# Shaping a nanobody interface with a PIN domain protein

The target is a PIN domain-containing protein from Chromatiaceae. Its site is mostly helical, with an aromatic patch bordered by polar loops and charged side chains.

Target sequence: MTYVDTSVLLAMFLNESKTGDTWGWFNRQAPGSTLISKWTLTEIASALGVKRRMQVISDSLHDEVLSKVRQFVQSDFVVLIPDAADFDEAASLCDQWQSGLRAGDALHIAIAERRGMSICTLDGVMSDAATHLEIVVHAP

Starting nanobody: EVQLVESGGGLVQAGGSLRLFCAASGFSSNYLFDAWLRQAPGKRREWVALIFSGGATDYADSVKDRFTISRDNAKNTVSLQMNSLKPEDTAIYFCARVQLRRGLLWGQGTQVTVSS

Predicted structure:
């Protein structure tokens, strides 16, 4: 069971250097073995909104990607609902980590750690933090 | 079952143009996007252009403003207009369709060779 963070989903739907590798990784996973959380959906909307406001992506690309990501996660992912213990653990992780770990990244790690899942991420800071906690990390 | 077949590849001099075509047989309305990818000798396959089922497009920086992806829904084809071709555009070009629950489908590829 692999928890997939926001950076992976964004790379799958925006034409980036890692898009092909990321789809390759996903296609090798067993059906029902890839997970995200409700926090992931919030982060995707936020990230696409920032890209649109900075004119990195057009309004039409923004709307299409958001729509297609929602379709994809409904059909191909398990969506977890974070609980209070996930947030408590995320806060504890932020207290321990000396630099670079943002609250959102800590929440992803806490969700995966508390459920014994591996993490798939393109984010170096998240990868480093997860590795330190002996969580298996997949880099697509 | 959907099949993808590419055509339009060939040899062209630098600065020239080519138009690639991808015919999708076996209809599917339940897909996310179509794409063109390419693989140069000794390199990993890379994404070139995307067109979502609703019409939005995106391009790799290396081809932006030179290549145009478009879709003809009546003919169920996706095309890639390639202008101002450079020797580094030499590659096998593949079309792909990303579908819900079936993942990524590939064509067989078509060779594009750009001579200097």
């Amino acid at each position: 069971m692999t928890y997939v963070d926001t950076s992976v989903l964004l790379a799958m739907f925006l034409n980036e250097s890692k898009t092909g590798d990321t789809w390759g990784w996903f296609n090798r996973q067993a059906p029902g073995s890839t997970l995200i959380s409700k926090w992931t959906l919030t982060e995707i909307a936020s990230a696409l909104g920032v890209k649109r406001r900075m004119q990195v992506i057009s309004d039409s690309l923004h709307d299409e990607v958001l729509s297609k990501v929602r379709q994809f996660v409904q059909s191909d992912f398990v969506v977890l609902i974070p609980d209070a213990a996930d947030f408590d653990e995320a806060a504890s992780l932020c207290d321990q980590w000396q630099s670079g770990l943002r609250a959102g990244d800590a929440l992803h790690i806490a969700i995966a750690e508390r459920r014994g899942m591996s993490i798939c991420t393109l984010d170096g800071v998240m990868s480093d933090a997860a590795t330190h906690l002996e969580i298996v990390v997949h880099a697509p | 079952e959907v099949q993808l077949v590419e055509s339009g590849g060939g040899l062209v001099q630098a600065g020239g143009s080519l138009r690639l075509f991808c015919a999708a047989s076996g209809f599917s309305s339940n897909y996310l996007f179509d794409a063109w990818l390419r693989q140069a000798p000794g390199k990993r396959r890379e994404w070139v252009a995307l067109i979502f089922s609703g019409g939005a497009t995106d391009y790799a920086d290396s081809v932006k403003d030179r290549f145009t992806i478009s879709r003809d829904n009546a003919k169920n084809t996706v095309s890639l207009q390639m202008n101002s071709l450079k020797p580094e555009d030499t590659a096998i070009y593949f079309c792909a369709r990303v579908q819900l629950r079936r993942g990524l489908l590939w064509g067989q590829g078509t060779q594009v060779t750009v001579s200097s």

All structures and binding effects described here come from computation, not experiment. Numbering runs sequentially along each chain, not by an antibody scheme. Every swap is in the nanobody, and each design is compared with the parent sequence, the best one so far.

## CDR2 and the aromatic patch

Design 1 is Phe33Trp + Ala56Met + Asp58Asn. Binder Phe33, in CDR1, rests against target Phe13 and Trp23. In CDR2, Ala56 meets target Leu61 and Glu64, while Asp58 hydrogen-bonds to the backbone of target Asn15. The variant is likely to bind far less avidly than the parent sequence. The tryptophan keeps both aromatic partners, but the asparagine loses the hydrogen bond, suggesting a loosened hold on the target's Asn15 loop.

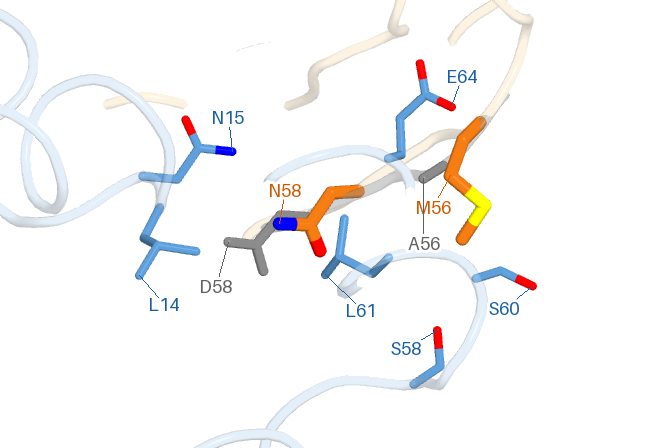
Ala56Met + Asp58Asn near target Asn15, Leu61 and Glu64, with old side chains gray, new ones orange and target residues blue. Each close-up shows one of several predicted models, with close polar atoms joined by dashes; the text goes by what most predictions agree on, which may be fewer bonds.

Design 2 is Phe52Leu + Ala56Ser + Gly103Lys. Binder Phe52 spans target Phe13, Leu61, Glu64, Val65 and Lys68, whereas binder Gly103 has no lasting partner. From what the model says, the combination likely has little effect on binding, so it is not kept. The leucine reaches only target Glu64 and Val65, but the serine's new hydrogen bonds to target Ser60 and Glu64 may compensate.

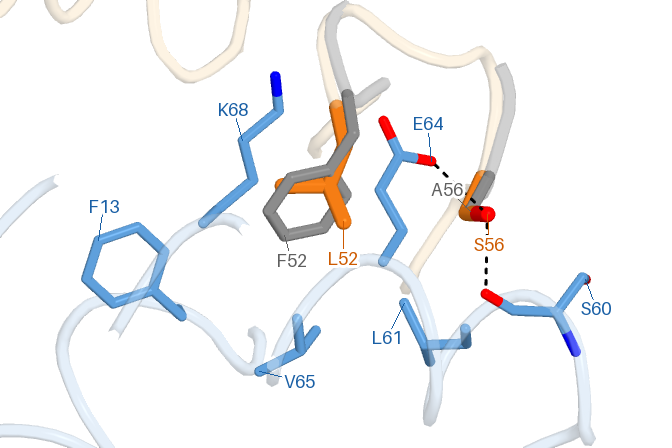
Phe52Leu + Ala56Ser beside target Ser60, Glu64 and Val65.

Design 3, Phe33Leu + Ala56Ser + Asp58Asn, revisits the positions facing target Trp23, Glu64 and Asn15. According to the structural model, it greatly decreases binding. No reliable placement emerges. Since the serine was tolerated in design 2, suspicion falls on binder positions 33 and 58.

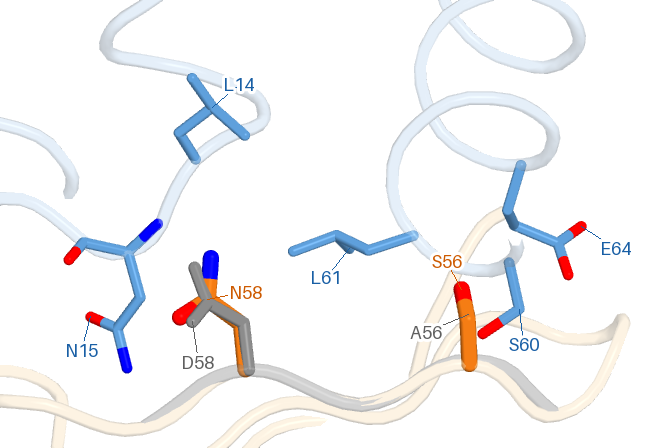
Asp58Asn + Ala56Ser, overlaid on the parent's pose, near target Asn15 and Glu64.

## Contacts across the three loops

Design 4 is Tyr31Ser + Leu50Gln + Leu100Val + Gly103Ala. Binder Tyr31 grazes target Lys68, Leu50 leans on target Asn15, and Leu100 covers target Gln71, Phe72 and Ser75. Set against the parent sequence, this variant is a stronger predicted binder, and all four swaps carry forward. The glutamine hydrogen-bonds to target Asn15 and the Phe13 backbone, while the valine gives up target Phe72. An amide plausibly suits this polar spot better than leucine, although its contribution is not isolated.

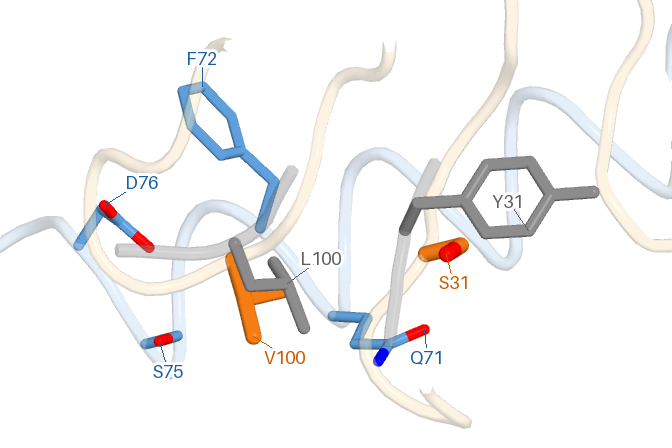
Leu100Val + Tyr31Ser, with target Gln71, Phe72 and Ser75.

Design 5 is Phe33Trp + Phe52Leu + Ser53Arg. The two phenylalanines cover the aromatic patch and the helix around target Val65, and the serine brushes target Glu64 and Lys68. What the swaps do, in the prediction, is sharply reduce binding. With no dependable pose, the cause is uncertain, though arginine might be repelled by that lysine.

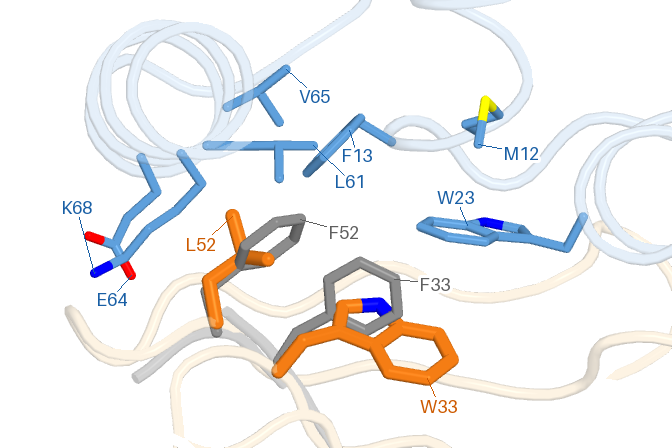
Phe52Leu + Phe33Trp, overlaid on the parent's pose, near target Phe13, Trp23 and Val65.

Design 6 is Leu32Tyr + Thr57Asp + Tyr59Lys + Leu104Tyr. Binder Leu32 nestles among target Phe13, Lys68, Gln71 and Phe72; the other three skim target Leu61, Asn15 and Asn27, respectively. The substitutions greatly reduce predicted affinity. Binder Tyr32 adds a hydrogen bond to target Ser75, but binder Trp47 and Gln50 lose theirs to target Asn15, which may outweigh the gain.

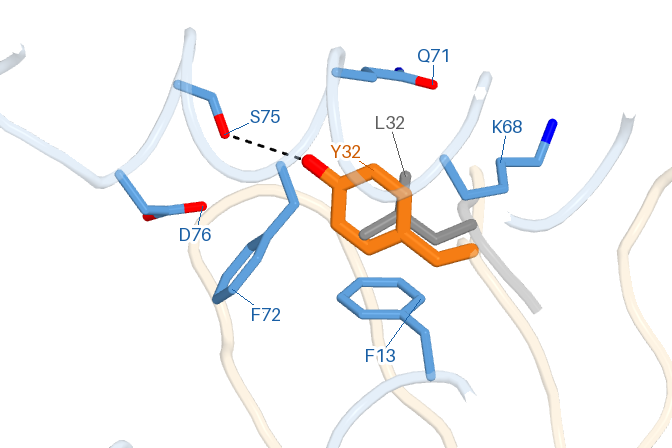
Leu32Tyr among target Phe13, Phe72 and Ser75.

## CDR3 and the hydrophobic center

Design 7 is Phe52Asn + Ala56Ile + Arg102Tyr + Leu104Ile. The first two positions lie against target Leu61 and Glu64. Binder Arg102 touches target Phe26 and Pro31 and hydrogen-bonds to target Asn27, Gln29 and Asp76. The variant is likely to bind much less avidly than the parent sequence. Its placement is unresolved, but asparagine offers little nonpolar surface, and tyrosine probably cannot reproduce arginine's hydrogen bonding.

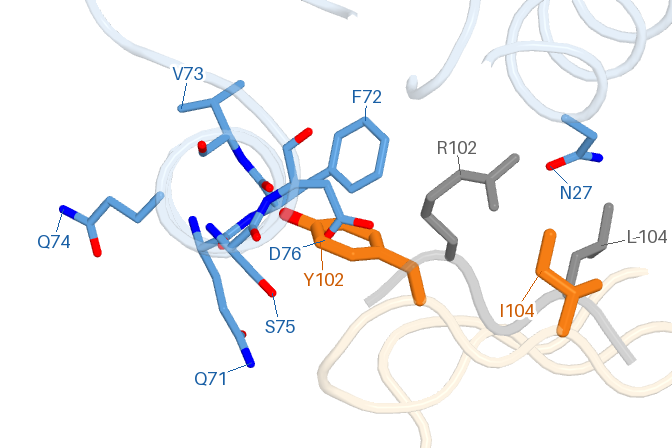
Arg102Tyr + Leu104Ile, overlaid on the parent's pose, with target Asn27, Ser75 and Asp76.

Design 8, Leu32Val + Phe33Val + Leu104Ala, shortens the side chains facing target Phe13, Trp23 and Phe72, along with one near target Asn27. From what the model says, this likely diminishes binding severely. No trustworthy complex results; the valines may be too short to cover the aromatic patch.

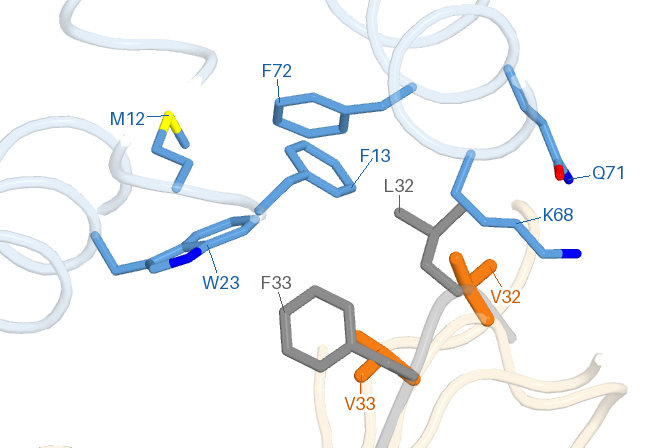
Leu32Val + Phe33Val, overlaid on the parent's pose, facing target Phe13, Trp23 and Phe72.

Design 9 is Leu32Met + Ser53Arg + Gly55Lys + Leu104Trp. Apart from binder Leu32 on the aromatic patch, the old residues make only glancing contact, around target Glu64, Lys68 and Asn27. According to the structural model, binding decreases greatly. The tryptophan reaches target Trp23, yet hydrogen bonds to target Asn15 again disappear. Added positive charge near target Lys68 may also contribute.

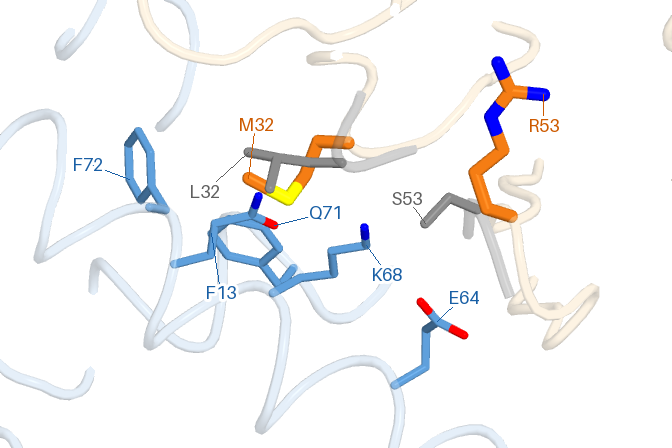
Leu32Met + Ser53Arg near target Glu64, Lys68 and Phe72.

Design 10 is Ser31Asp + Asp58Met + Arg102Tyr + Leu104Asn. Binder Asp58 and Arg102 hydrogen-bond to the target backbone at Asn15, Asn27 and Gln29, while the other two are peripheral. Set against the parent sequence, the variant is a far weaker predicted binder. Its contacts cannot be assigned, but losing those polar anchors is a plausible cause.

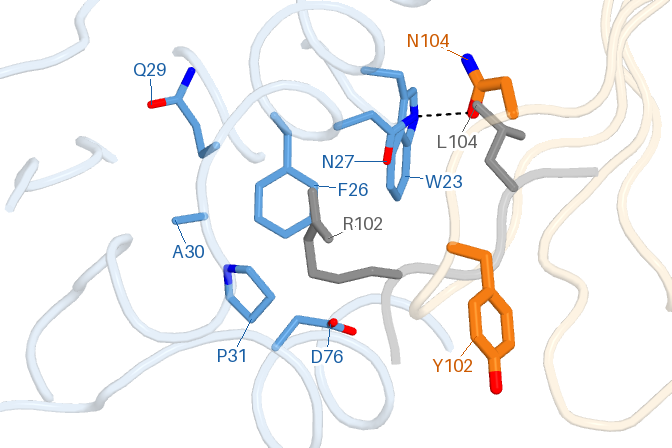
Arg102Tyr + Leu104Asn near target Phe26, Asn27 and Gln29.

## The Glu64 helix and its surroundings

Design 11 is Ser31Asp + Leu32Met + Phe52Leu + Gly55Asn. All four old residues face the target helix bearing Glu64 and Lys68, the leucine and phenylalanine most closely. What the swaps are expected to do is reduce binding substantially. The pose is too uncertain to explain why, but the tolerance of Phe52Leu in design 2 may depend on its companions.

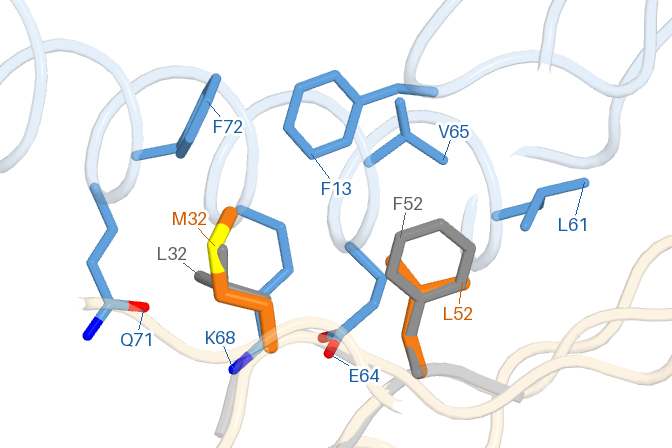
Phe52Leu + Leu32Met with target Phe13, Val65 and Lys68.

Design 12 is Phe52Met + Gly54Asn + Val100Ile. Near the phenylalanine, the backbone of binder Gly54 hydrogen-bonds to target Glu64; binder Val100 meets target Gln71 and Ser75. The substitutions markedly reduce computed affinity. No settled arrangement is found, though flexible methionine may replace a flat ring poorly.

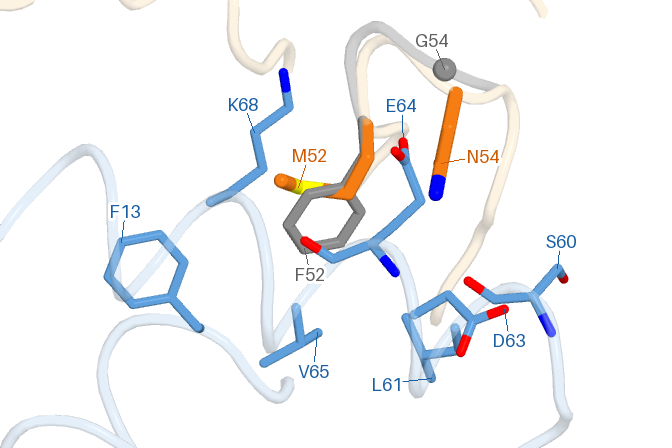
Phe52Met + Gly54Asn, overlaid on the parent's pose, near target Leu61, Glu64 and Val65.

Design 13, Phe52Gly + Gly55Asp + Val100Ala, alters residues that face the target from Leu61 to Ser75. The variant is likely to bind far less avidly than the parent sequence. Its geometry is undetermined, but it presumably loses nonpolar contact while bringing a negative charge near target Glu64.

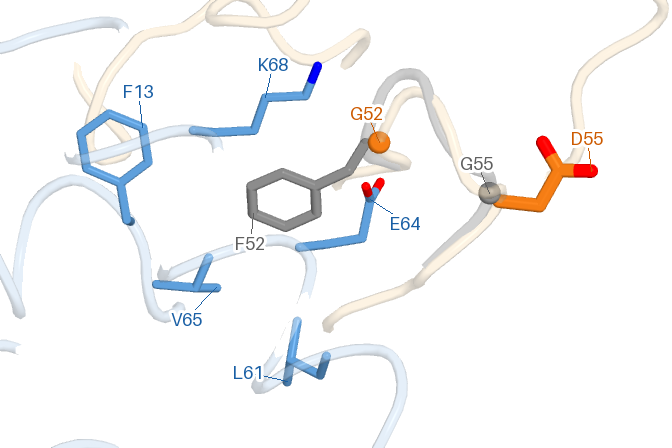
Phe52Gly + Gly55Asp, overlaid on the parent's pose, beside target Glu64, Val65 and Lys68.

Design 14 is Gln50Leu + Val98Ile + Arg101Ser. The glutamine hydrogen-bonds to target Phe13 and Asn15, the valine touches target Trp23, and the arginine's backbone bonds to target Asp76. From what the model says, the swaps likely diminish binding greatly. There is no credible pose to inspect. The result fits a useful role for binder Gln50, but the starting design had a defined interface with leucine there, so the other swaps may matter too.

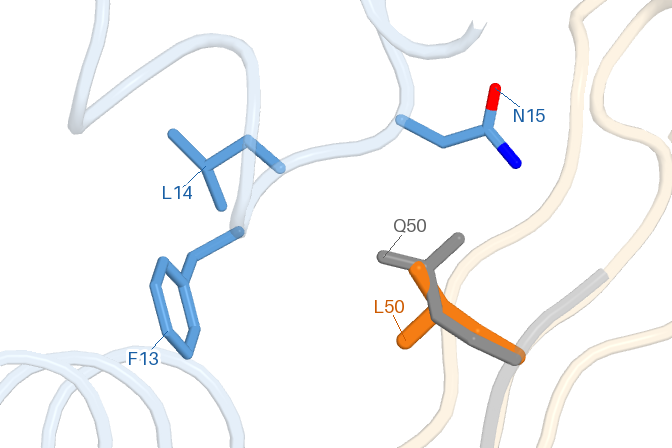
Gln50Leu, overlaid on the parent's pose, beside target Phe13, Leu14 and Asn15.

Design 15 is Ser31Thr + Ser53Glu + Gly54Lys. Both serines lightly contact target Lys68, and the glycine's backbone bonds to target Glu64. According to the structural model, the combination increases binding, and it becomes the parent sequence. Binder Glu53 forms a salt bridge with target Lys68, which also hydrogen-bonds to the backbone of binder Thr31. The backbones of binder Glu53 and Lys54 engage target Glu64. Charge complementarity is a likely reason, consistent with the poor showing of both Ser53Arg designs, though no swap is tested alone.

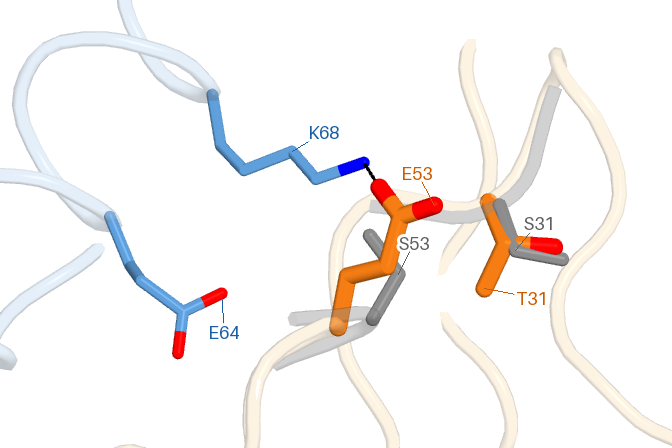
Ser53Glu + Ser31Thr with target Glu64 and Lys68.

## The whole interface

Design 15 is the best overall and is predicted to bind far better than the start. It carries Tyr31Thr + Leu50Gln + Ser53Glu + Gly54Lys + Leu100Val + Gly103Ala.

Final sequence: EVQLVESGGGLVQAGGSLRLFCAASGFSSNTLFDAWLRQAPGKRREWVAQIFEKGATDYADSVKDRFTISRDNAKNTVSLQMNSLKPEDTAIYFCARVQVRRALLWGQGTQVTVSS

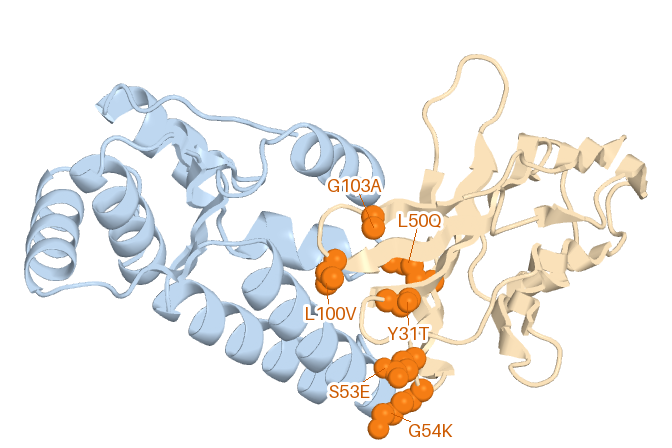
The final complex, with the target pale blue, the binder pale orange and side chains that differ from the start as orange spheres.

The predictions favor a hydrophobic center, with binder Leu32, Phe33 and Val98 covering target Phe13, Trp23 and Phe72, and binder Phe52 against target Leu61 and Val65. Around it they favor matched polar groups: an amide at binder position 50 and a carboxylate at 58 for target Asn15, an acid at binder position 53 for target Lys68, and CDR2 backbone bonds to target Glu64. Binder Arg102 adds a long hydrogen-bond donor for the backbone of target Gln29.

Because the swaps come in groups, the cautions are inferences. The predictions disfavor shrinking the central side chains together, placing like charges opposite target Glu64 or Lys68, and trading hydrogen bonds at target Asn15 for extra bulk at the rim.